Student: The target is a PD(D/E)XK endonuclease domain-containing protein from a Chloroflexota bacterium.

Target sequence: MESQMKRDTNLIGDLTEIEVTRALLRSGRRLLKPLASSERYDIAIDNGDGSLTRVQCKTGVLTAGRIVFRVCSTDGRRPRGVPYVGFVDAFAIFCPQNGKSYLVPLSVVANCRTMSALRAVPALNNQKRGIREAAEFEITSK

Starting minibinder: QEYEERYEYIEIVLAGLAYKFFEEEYGDEDIDDDELDELVDDVMEQFEAYFDRLYENGEVDDDITEEELEELFLAFLEEARAQ

Backbone model:
Amino acid sequence: MESQMKRDTNLIGDLTEIEVTRALLRSGRRLLKPLASSERYDIAIDNGDGSLTRVQCKTGVLTAGRIVFRVCSTDGRRPRGVPYVGFVDAFAIFCPQNGKSYLVPLSVVANCRTMSALRAVPALNNQKRGIREAAEFEITSK
Amino acid sequence: QEYEERYEYIEIVLAGLAYKFFEEEYGDEDIDDDELDELVDDVMEQFEAYFDRLYENGEVDDDITEEELEELFLAFLEEARAQ
């Protein structure tokens, strides 16, 4: 378990950027990469009107019907991390467990400090309000 | 950077456990996903501080397994609920 988890973590990170890029390209979006690795976003969508959508790639873990992902930077100097507001416009989430990618506008999770989640399976209880359905954000082929 | 990426993954797994825990605790209440996010944020911050204290006291070390960390976290959740 531990050895597999350690190797999977490194692979998952590498896979996440690749799979998000693939999904965005297949959806018909034009993509740019920043030259500097210190930028707060991993990739940019060229919207075609002179604007860019700055995207941070995150791995989402599917557990108990939710795809859970981090919504803050991990600079390690602050418990809640560094806010993305003003520097990132969206998260692109790759979920290795289901092979799908999601594009989540920052405004959907702007109030979250560390983590957020998308509901990936139908509710098994009576919750009917305030559900962030993963399917709503899924990156689909054009 | 690399060490934070590794801890980032296990923290996501722990957060998943917290989502399940709070969903079960509040299953009869009208709690939305934003409210669940806030509960999870709070407990993850509290656990980080708790874990740091255990590490400083020598009660845990770098050899802790994922399973042991998950068990520690679940125990932490139960203790917080009792208060």

Tutor: All the structures and outcomes we discuss are model predictions, untested by experiment.

Student: The first design makes p.Arg6Ser and p.Gly16Tyr in the binder's first helix. Arg6 grazes the target's Lys6 and Thr9, and Gly16 its Thr63 and Val68. What happens?

Tutor: It ranks far worse than the start, which remains the running best. Ser6 still brushes the target's Thr9, and Tyr16 presses against its Thr63. A ring may be too bulky where glycine lets the helix lie close, though the loss of Arg6 could also matter.

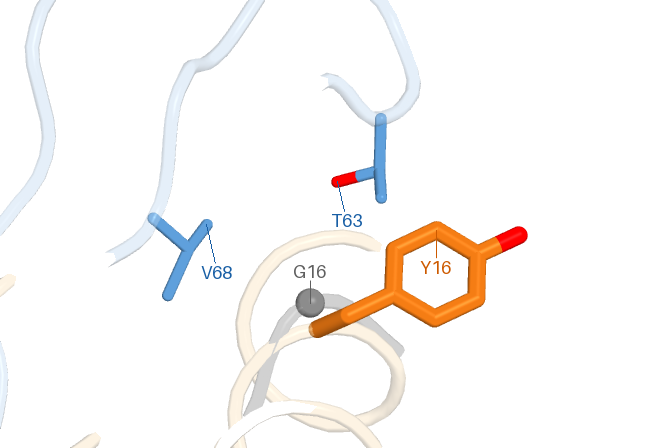
The binder's p.Gly16Tyr is shown by target Thr63 and Val68, with the old residue gray, the new one orange and the target's residues blue. Each close-up shows one of several predicted models, with close polar atoms joined by dashes; the discussion ignores those that don't recur across predictions.

Student: What about p.Ala49Asp in the second helix, where alanine has no steady target contact?

Tutor: It is predicted to be harmless, but no improvement. Asp49 finds no partner either, which probably explains the indifference. Added contacts elsewhere, with the target's Leu124 to Asn126, bring no evident benefit.

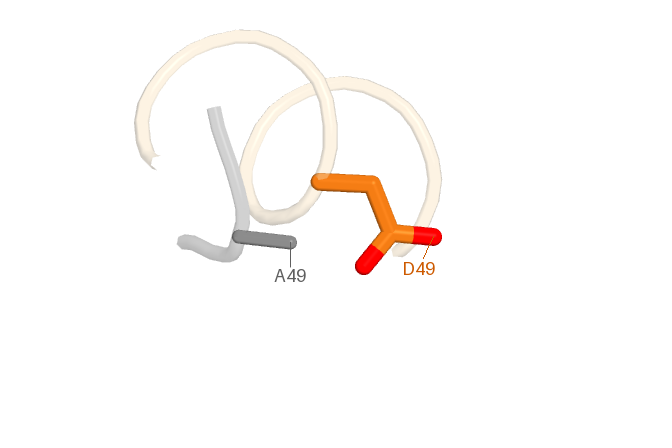
The binder's p.Ala49Asp is shown, with no target residue near enough to draw.

Student: Next is p.Asp37Ala. This second-helix aspartate rests against the target's Cys112, hydrogen-bonds to Ser116 and forms a salt bridge with Arg132.

Tutor: The rank hardly moves. Of those partners, Ala37 keeps only Cys112. The polar links seem dispensable, perhaps because binder Asp33 and Asp34 also engage the target's Arg132.

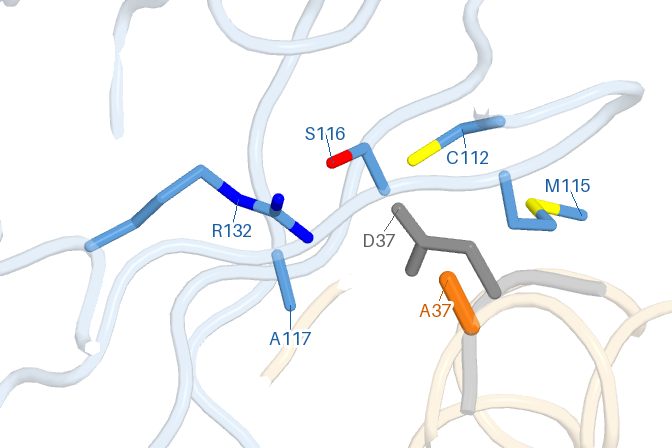
The binder's p.Asp37Ala is shown with target Cys112, Ser116 and Arg132.

Student: And p.Glu8Asp with p.Ile64Arg? In the first helix, Glu8 pairs with the target's Lys58 and lies against Arg70 and Thr74. Binder Ile64 sits in a loop without a steady partner.

Tutor: The combination is computed to be neutral. The shorter Asp8 trades the target's Lys58 for a salt bridge to Arg70 and hydrogen-bonds to Thr74, so one charge pair may replace another. Binder Arg64 stays unengaged.

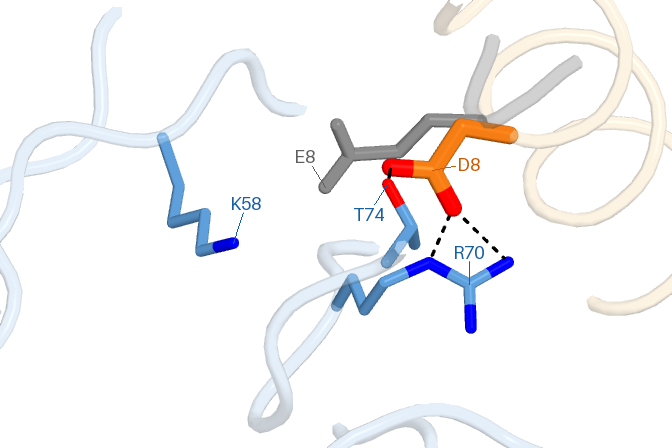
The binder's p.Glu8Asp is shown with target Lys58, Arg70 and Thr74.

Student: Lys20, in the binder's first helix, leans on the target's Ala64. What does p.Lys20Met do?

Tutor: Predicted affinity is essentially unchanged. Met20 leans on the same alanine, suggesting that this contact needs no positive charge.

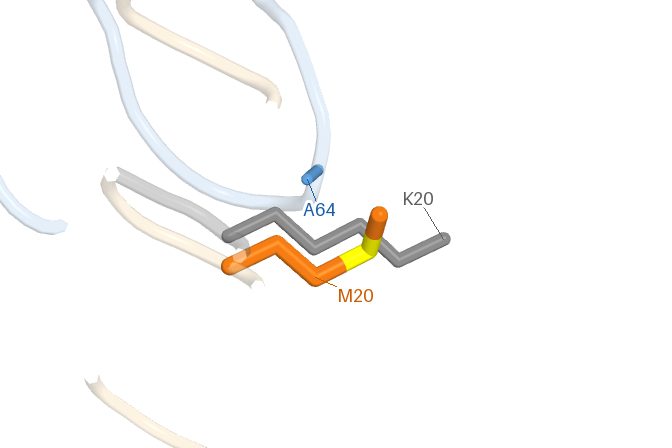
The binder's p.Lys20Met is shown beside target Ala64.

Student: In the loop after that helix come p.Ile31Val and p.Asp32Glu. Ile31 just reaches the target's Gln127, while Asp32 lies against Gly130.

Tutor: This design ranks level with the running best. Val31 makes a backbone hydrogen bond to the target's Gln127, and the longer Glu32 keeps Gly130 while adding a salt bridge to Arg129. Exposed charge pairs compete with water, which may be why the addition earns nothing.

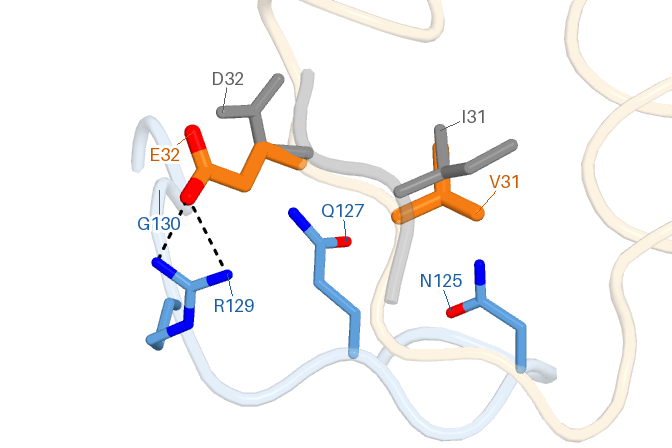
The binder's p.Ile31Val and p.Asp32Glu are shown with target Gln127, Arg129 and Gly130.

Student: How about p.Asp34Ser with p.Glu66Arg? Asp34, in the second helix, pairs with the target's Arg132; Glu66, in the third, touches its Met5.

Tutor: Together they are predicted to be harmless. Ser34 only skims the target's Arg132, binder Arg66 has no steady contact, and binder Asp33 loses its bridge to the target's Arg66. None of these links appears essential.

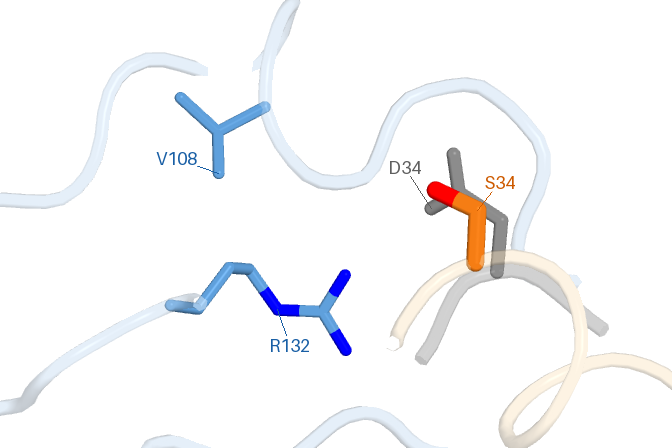
The binder's p.Asp34Ser is shown near target Val108 and Arg132.

Student: Then p.Tyr9Phe and p.Asp42Phe? Tyr9, in the first helix, sits on the target's Val61, and Asp42, in the second, bridges to Arg113.

Tutor: No real change in affinity is expected. Phe9 still covers the target's Val61, so the ring seems sufficient without the hydroxyl. Phe42 has no stable partner, but binder Glu45 also pairs with the target's Arg113 and may cover for it.

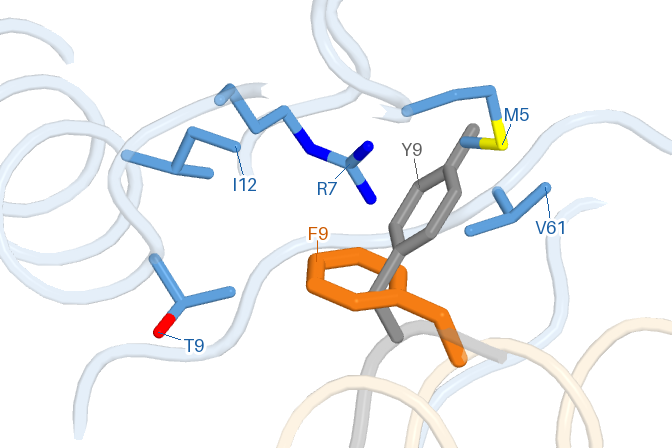
The binder's p.Tyr9Phe is shown with target residues including Met5, Thr9 and Val61.

Student: Now p.Glu4Trp, p.Glu48Leu and p.Glu66Tyr, one in each helix. Glu4 grazes the target's Thr74 and Gly76, Glu48 grazes Pro79, and Glu66 touches Met5.

Tutor: The ranking stays about where it was. Trp4 settles on the target's Thr9, Leu48 settles on Pro79, and Tyr66 brushes Met5. These positions may be too peripheral for added hydrophobic surface to count.

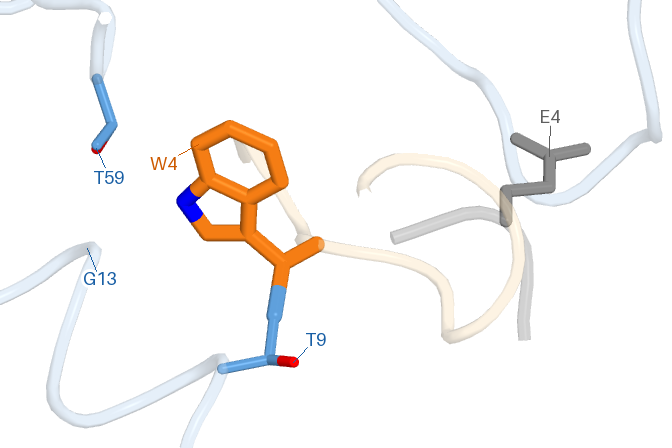
The binder's p.Glu4Trp is shown near target Thr9, Gly13 and Thr59, with the old binder overlaid on the new pose.

Student: What of p.Glu4Asn with p.Asp41Leu? Glu4 has only those light contacts, while Asp41, in the second helix, hydrogen-bonds to the target's backbone from Arg113 to Met115 and to the Thr114 side chain.

Tutor: The pair is computed to be neither favorable nor unfavorable. Asn4 hydrogen-bonds to the target's Gly76 backbone, and Leu41 lies against Arg113 and Met115. Nonpolar packing, or the new bond from Asn4, may offset the lost network.

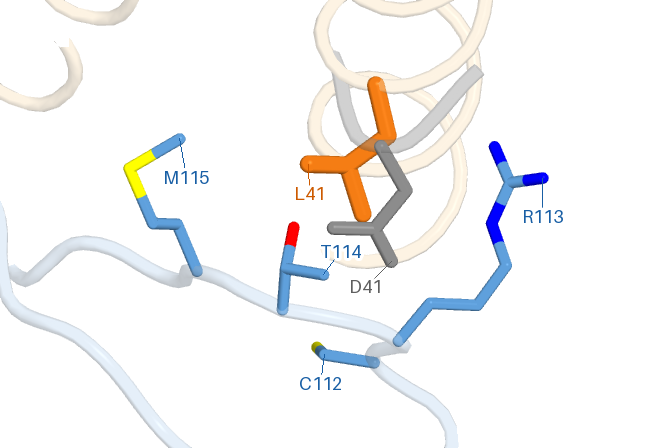
The binder's p.Asp41Leu is shown with target Cys112, Arg113, Thr114 and Met115.

Student: Consider p.Glu8Gln and p.Asp33Asn. Glu8 bridges to the target's Lys58. Asp33, at the start of the second helix, bridges to its Arg66 and hydrogen-bonds to Gln127 and the backbones of Gly130 and Arg132.

Tutor: These are predicted to impair binding, so the start remains the running best. Gln8 retains only the target's Thr74. Asn33 still nestles along Gly130 to Arg132, but loses Arg66 and Gln127. Amides cannot form salt bridges, so lost negative charge on this basic surface is a plausible cause, though I cannot say which position matters more.

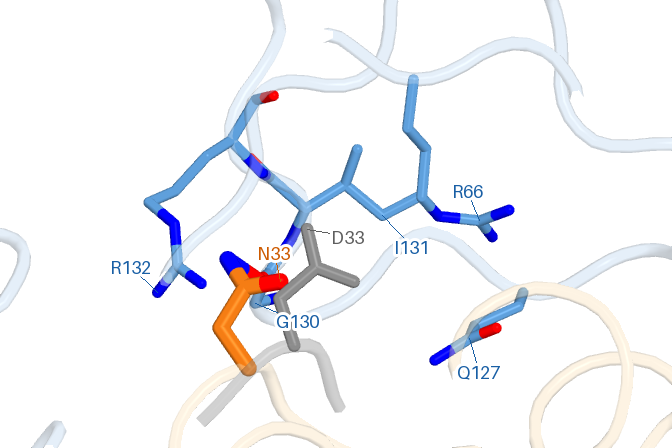
The binder's p.Asp33Asn is shown with target Arg66, Gln127, Gly130 and Arg132.

Student: And p.Gly16Trp, p.Asp30Arg and p.Glu48Ile? Gly16 lies close to the target's Thr63 and Val68, Asp30 in the loop pairs with Arg129, and Glu48 skims Pro79.

Tutor: The combination is computed to be strongly unfavorable. Trp16 packs against and hydrogen-bonds to the target's Thr63, but binder Tyr9 loses the target's Val61, and neither Arg30 nor Ile48 finds a partner. Both designs with a large ring at binder position 16 fare badly, which suggests crowding, although neither isolates it. Putting arginine near the target's Arg129 could hurt too.

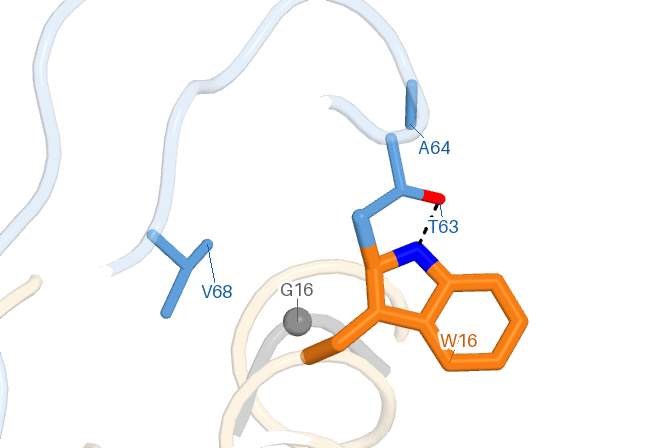
The binder's p.Gly16Trp is shown with target Thr63, Ala64 and Val68.

Student: Next is p.Glu11Phe alone. This first-helix glutamate forms a salt bridge with the target's Arg70.

Tutor: It ranks better and becomes the running best. Phe11 only lightly touches the target's Arg70 and Met115, so its contacts do not readily explain the gain. Perhaps an uncharged residue is easier to shield from water here. Elsewhere, binder Asp41 now meets the target's Cys112.

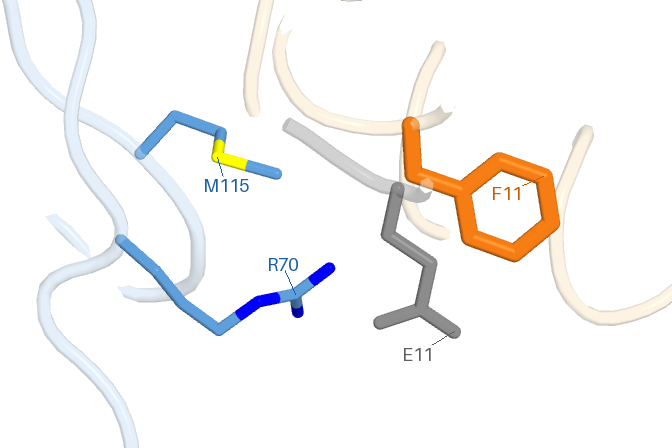
The binder's p.Glu11Phe is shown with target Arg70 and Met115.

Student: With Phe11 carried forward, what about p.Tyr19His and p.Glu48Arg? Tyr19, in the first helix, covers the target's Arg66, Val68, Ser116 and Ala117, and Glu48 now pairs with Arg70.

Tutor: The design ranks about the same, and neither substitution is kept. The smaller His19 retains the target's Arg66 and Ala117, while Arg48 brings a like charge close to Arg70. The contacts look poorer and do not explain the tolerance.

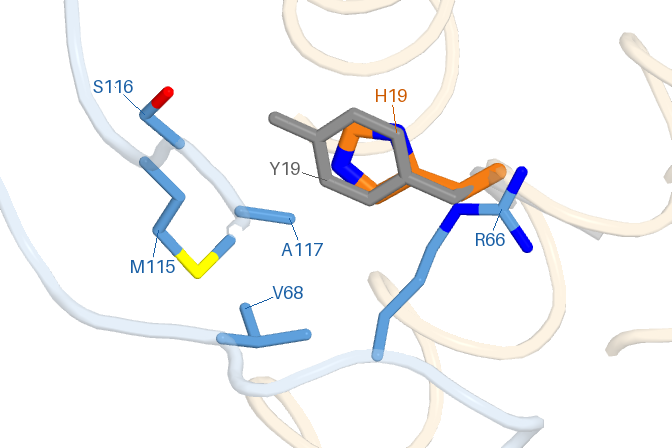
The binder's p.Tyr19His is shown with target Arg66, Val68, Ser116 and Ala117.

Student: What does p.Asp37Ala do in this background? Asp37 still engages the target's Cys112, Ser116 and Arg132.

Tutor: Again it is predicted to be harmless, with no gain. Ala37 merely brushes those residues. The same result in both backgrounds suggests that this aspartate contributes little overall.

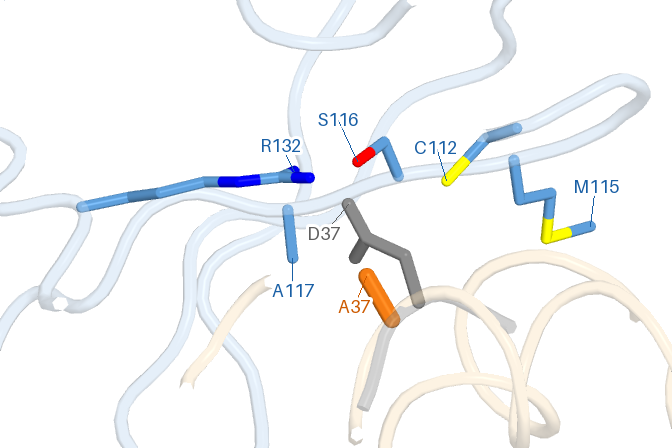
The binder's p.Asp37Ala is shown with target Cys112, Ser116 and Arg132.

Student: And p.Asp41Met with p.Asp63Glu? Asp41 keeps its hydrogen bonds to the target's Arg113 through Met115 and also bridges to Arg113. Binder Asp63, in a loop, has no steady contact.

Tutor: They are expected to leave affinity much as it is. Met41 lies along the target's Cys112 to Thr114, and Glu63 stays unengaged. As with leucine, packing may compensate for the missing polar bonds.

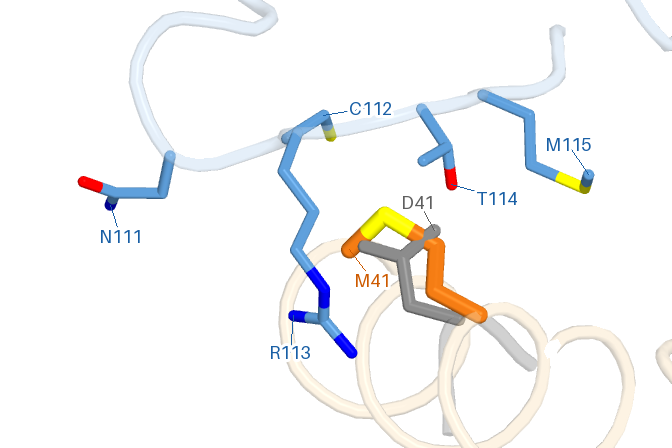
The binder's p.Asp41Met is shown with target Cys112, Arg113 and Thr114.

Student: How do p.Ile12Arg and p.Asp30Gly fare? Ile12, in the first helix, sits on the target's Val61, Val68 and Met115. Asp30 bridges to its Arg129 and hydrogen-bonds to the Lys128 and Arg129 backbone.

Tutor: They are expected to enhance affinity, and both join the running best. Arg12 keeps the hydrophobic contacts and adds a hydrogen bond to the target's Thr59 backbone: arginine's stem can pack while its tip reaches a carbonyl. Gly30 makes a backbone hydrogen bond to the target's Gln127, perhaps aided by a more flexible loop. Either or both could be responsible.

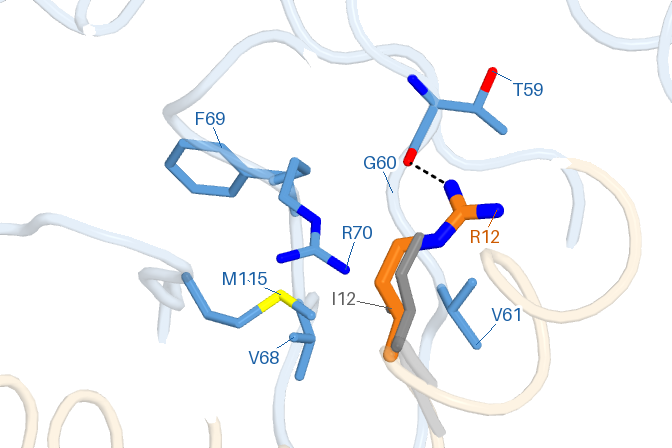
The binder's p.Ile12Arg is shown with target Thr59, Val61, Val68 and Met115.

Student: What about adding p.Lys20Glu, p.Asp34Glu and p.Glu66Gln? Lys20 touches the target's Ala64, Asp34 pairs with Arg132, and binder Glu66 now has no steady partner.

Tutor: This set is predicted to improve binding and becomes the running best. Glu20 stays on the target's Ala64, Glu34 only grazes Asn111, Gly130 and Arg132, and Gln66 remains free. Binder Arg12 also gains the target's Phe69. Since methionine at binder position 20 changes nothing, a negative charge near the target's Arg66 might help, but no substitution here is isolated.

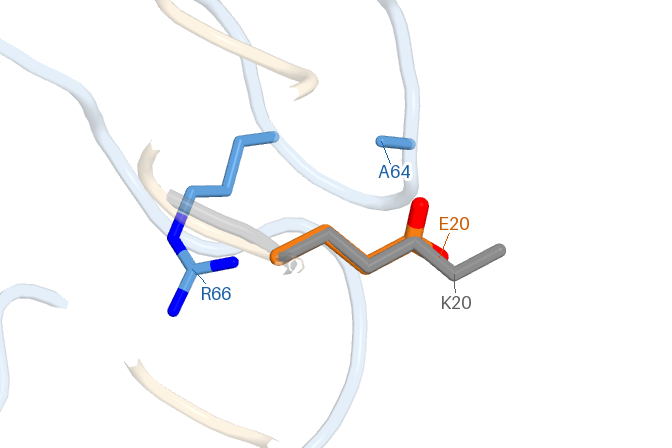
The binder's p.Lys20Glu is shown with target Ala64 and Arg66.

Student: Which design is best overall?

Tutor: That last one, carrying p.Glu11Phe, p.Ile12Arg, p.Lys20Glu, p.Asp30Gly, p.Asp34Glu and p.Glu66Gln. It ranks far better than the start, and its interface is predicted with confidence.

Final sequence: QEYEERYEYIFRVLAGLAYEFFEEEYGDEGIDDEELDELVDDVMEQFEAYFDRLYENGEVDDDITQEELEELFLAFLEEARAQ

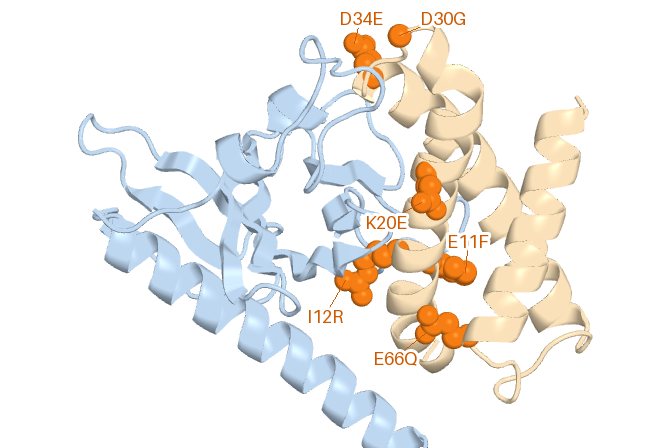
The final complex is shown with the target pale blue, the binder pale orange and the changed side chains as orange spheres.

Student: So what does this target want from a binder?

Tutor: The predictions favor a first helix lying close over the target's Val61, Val68 and Met115. The binder does this with a ring at position 9, phenylalanine rather than glutamate at 11, an arginine at 12 that both packs and hydrogen-bonds, and small residues at 15 and 16, with Tyr19 alongside.

Around that core, they favor acids facing the target's arginines: binder Glu8 by Arg70 and Arg80, Glu23 by Arg66 and Arg119, and Asp33 by Arg119 and the Gly130 to Arg132 backbone. Binder Gly30 and Glu20 come with gains, though only alongside other substitutions. Binder positions 37, 41 and 42 contact the target but tolerate nonpolar replacements, so not every salt bridge needs preserving.

The predictions argue against large rings at binder position 16 and against neutralizing Glu8 and Asp33 together, with the caution that both lessons come from combined substitutions.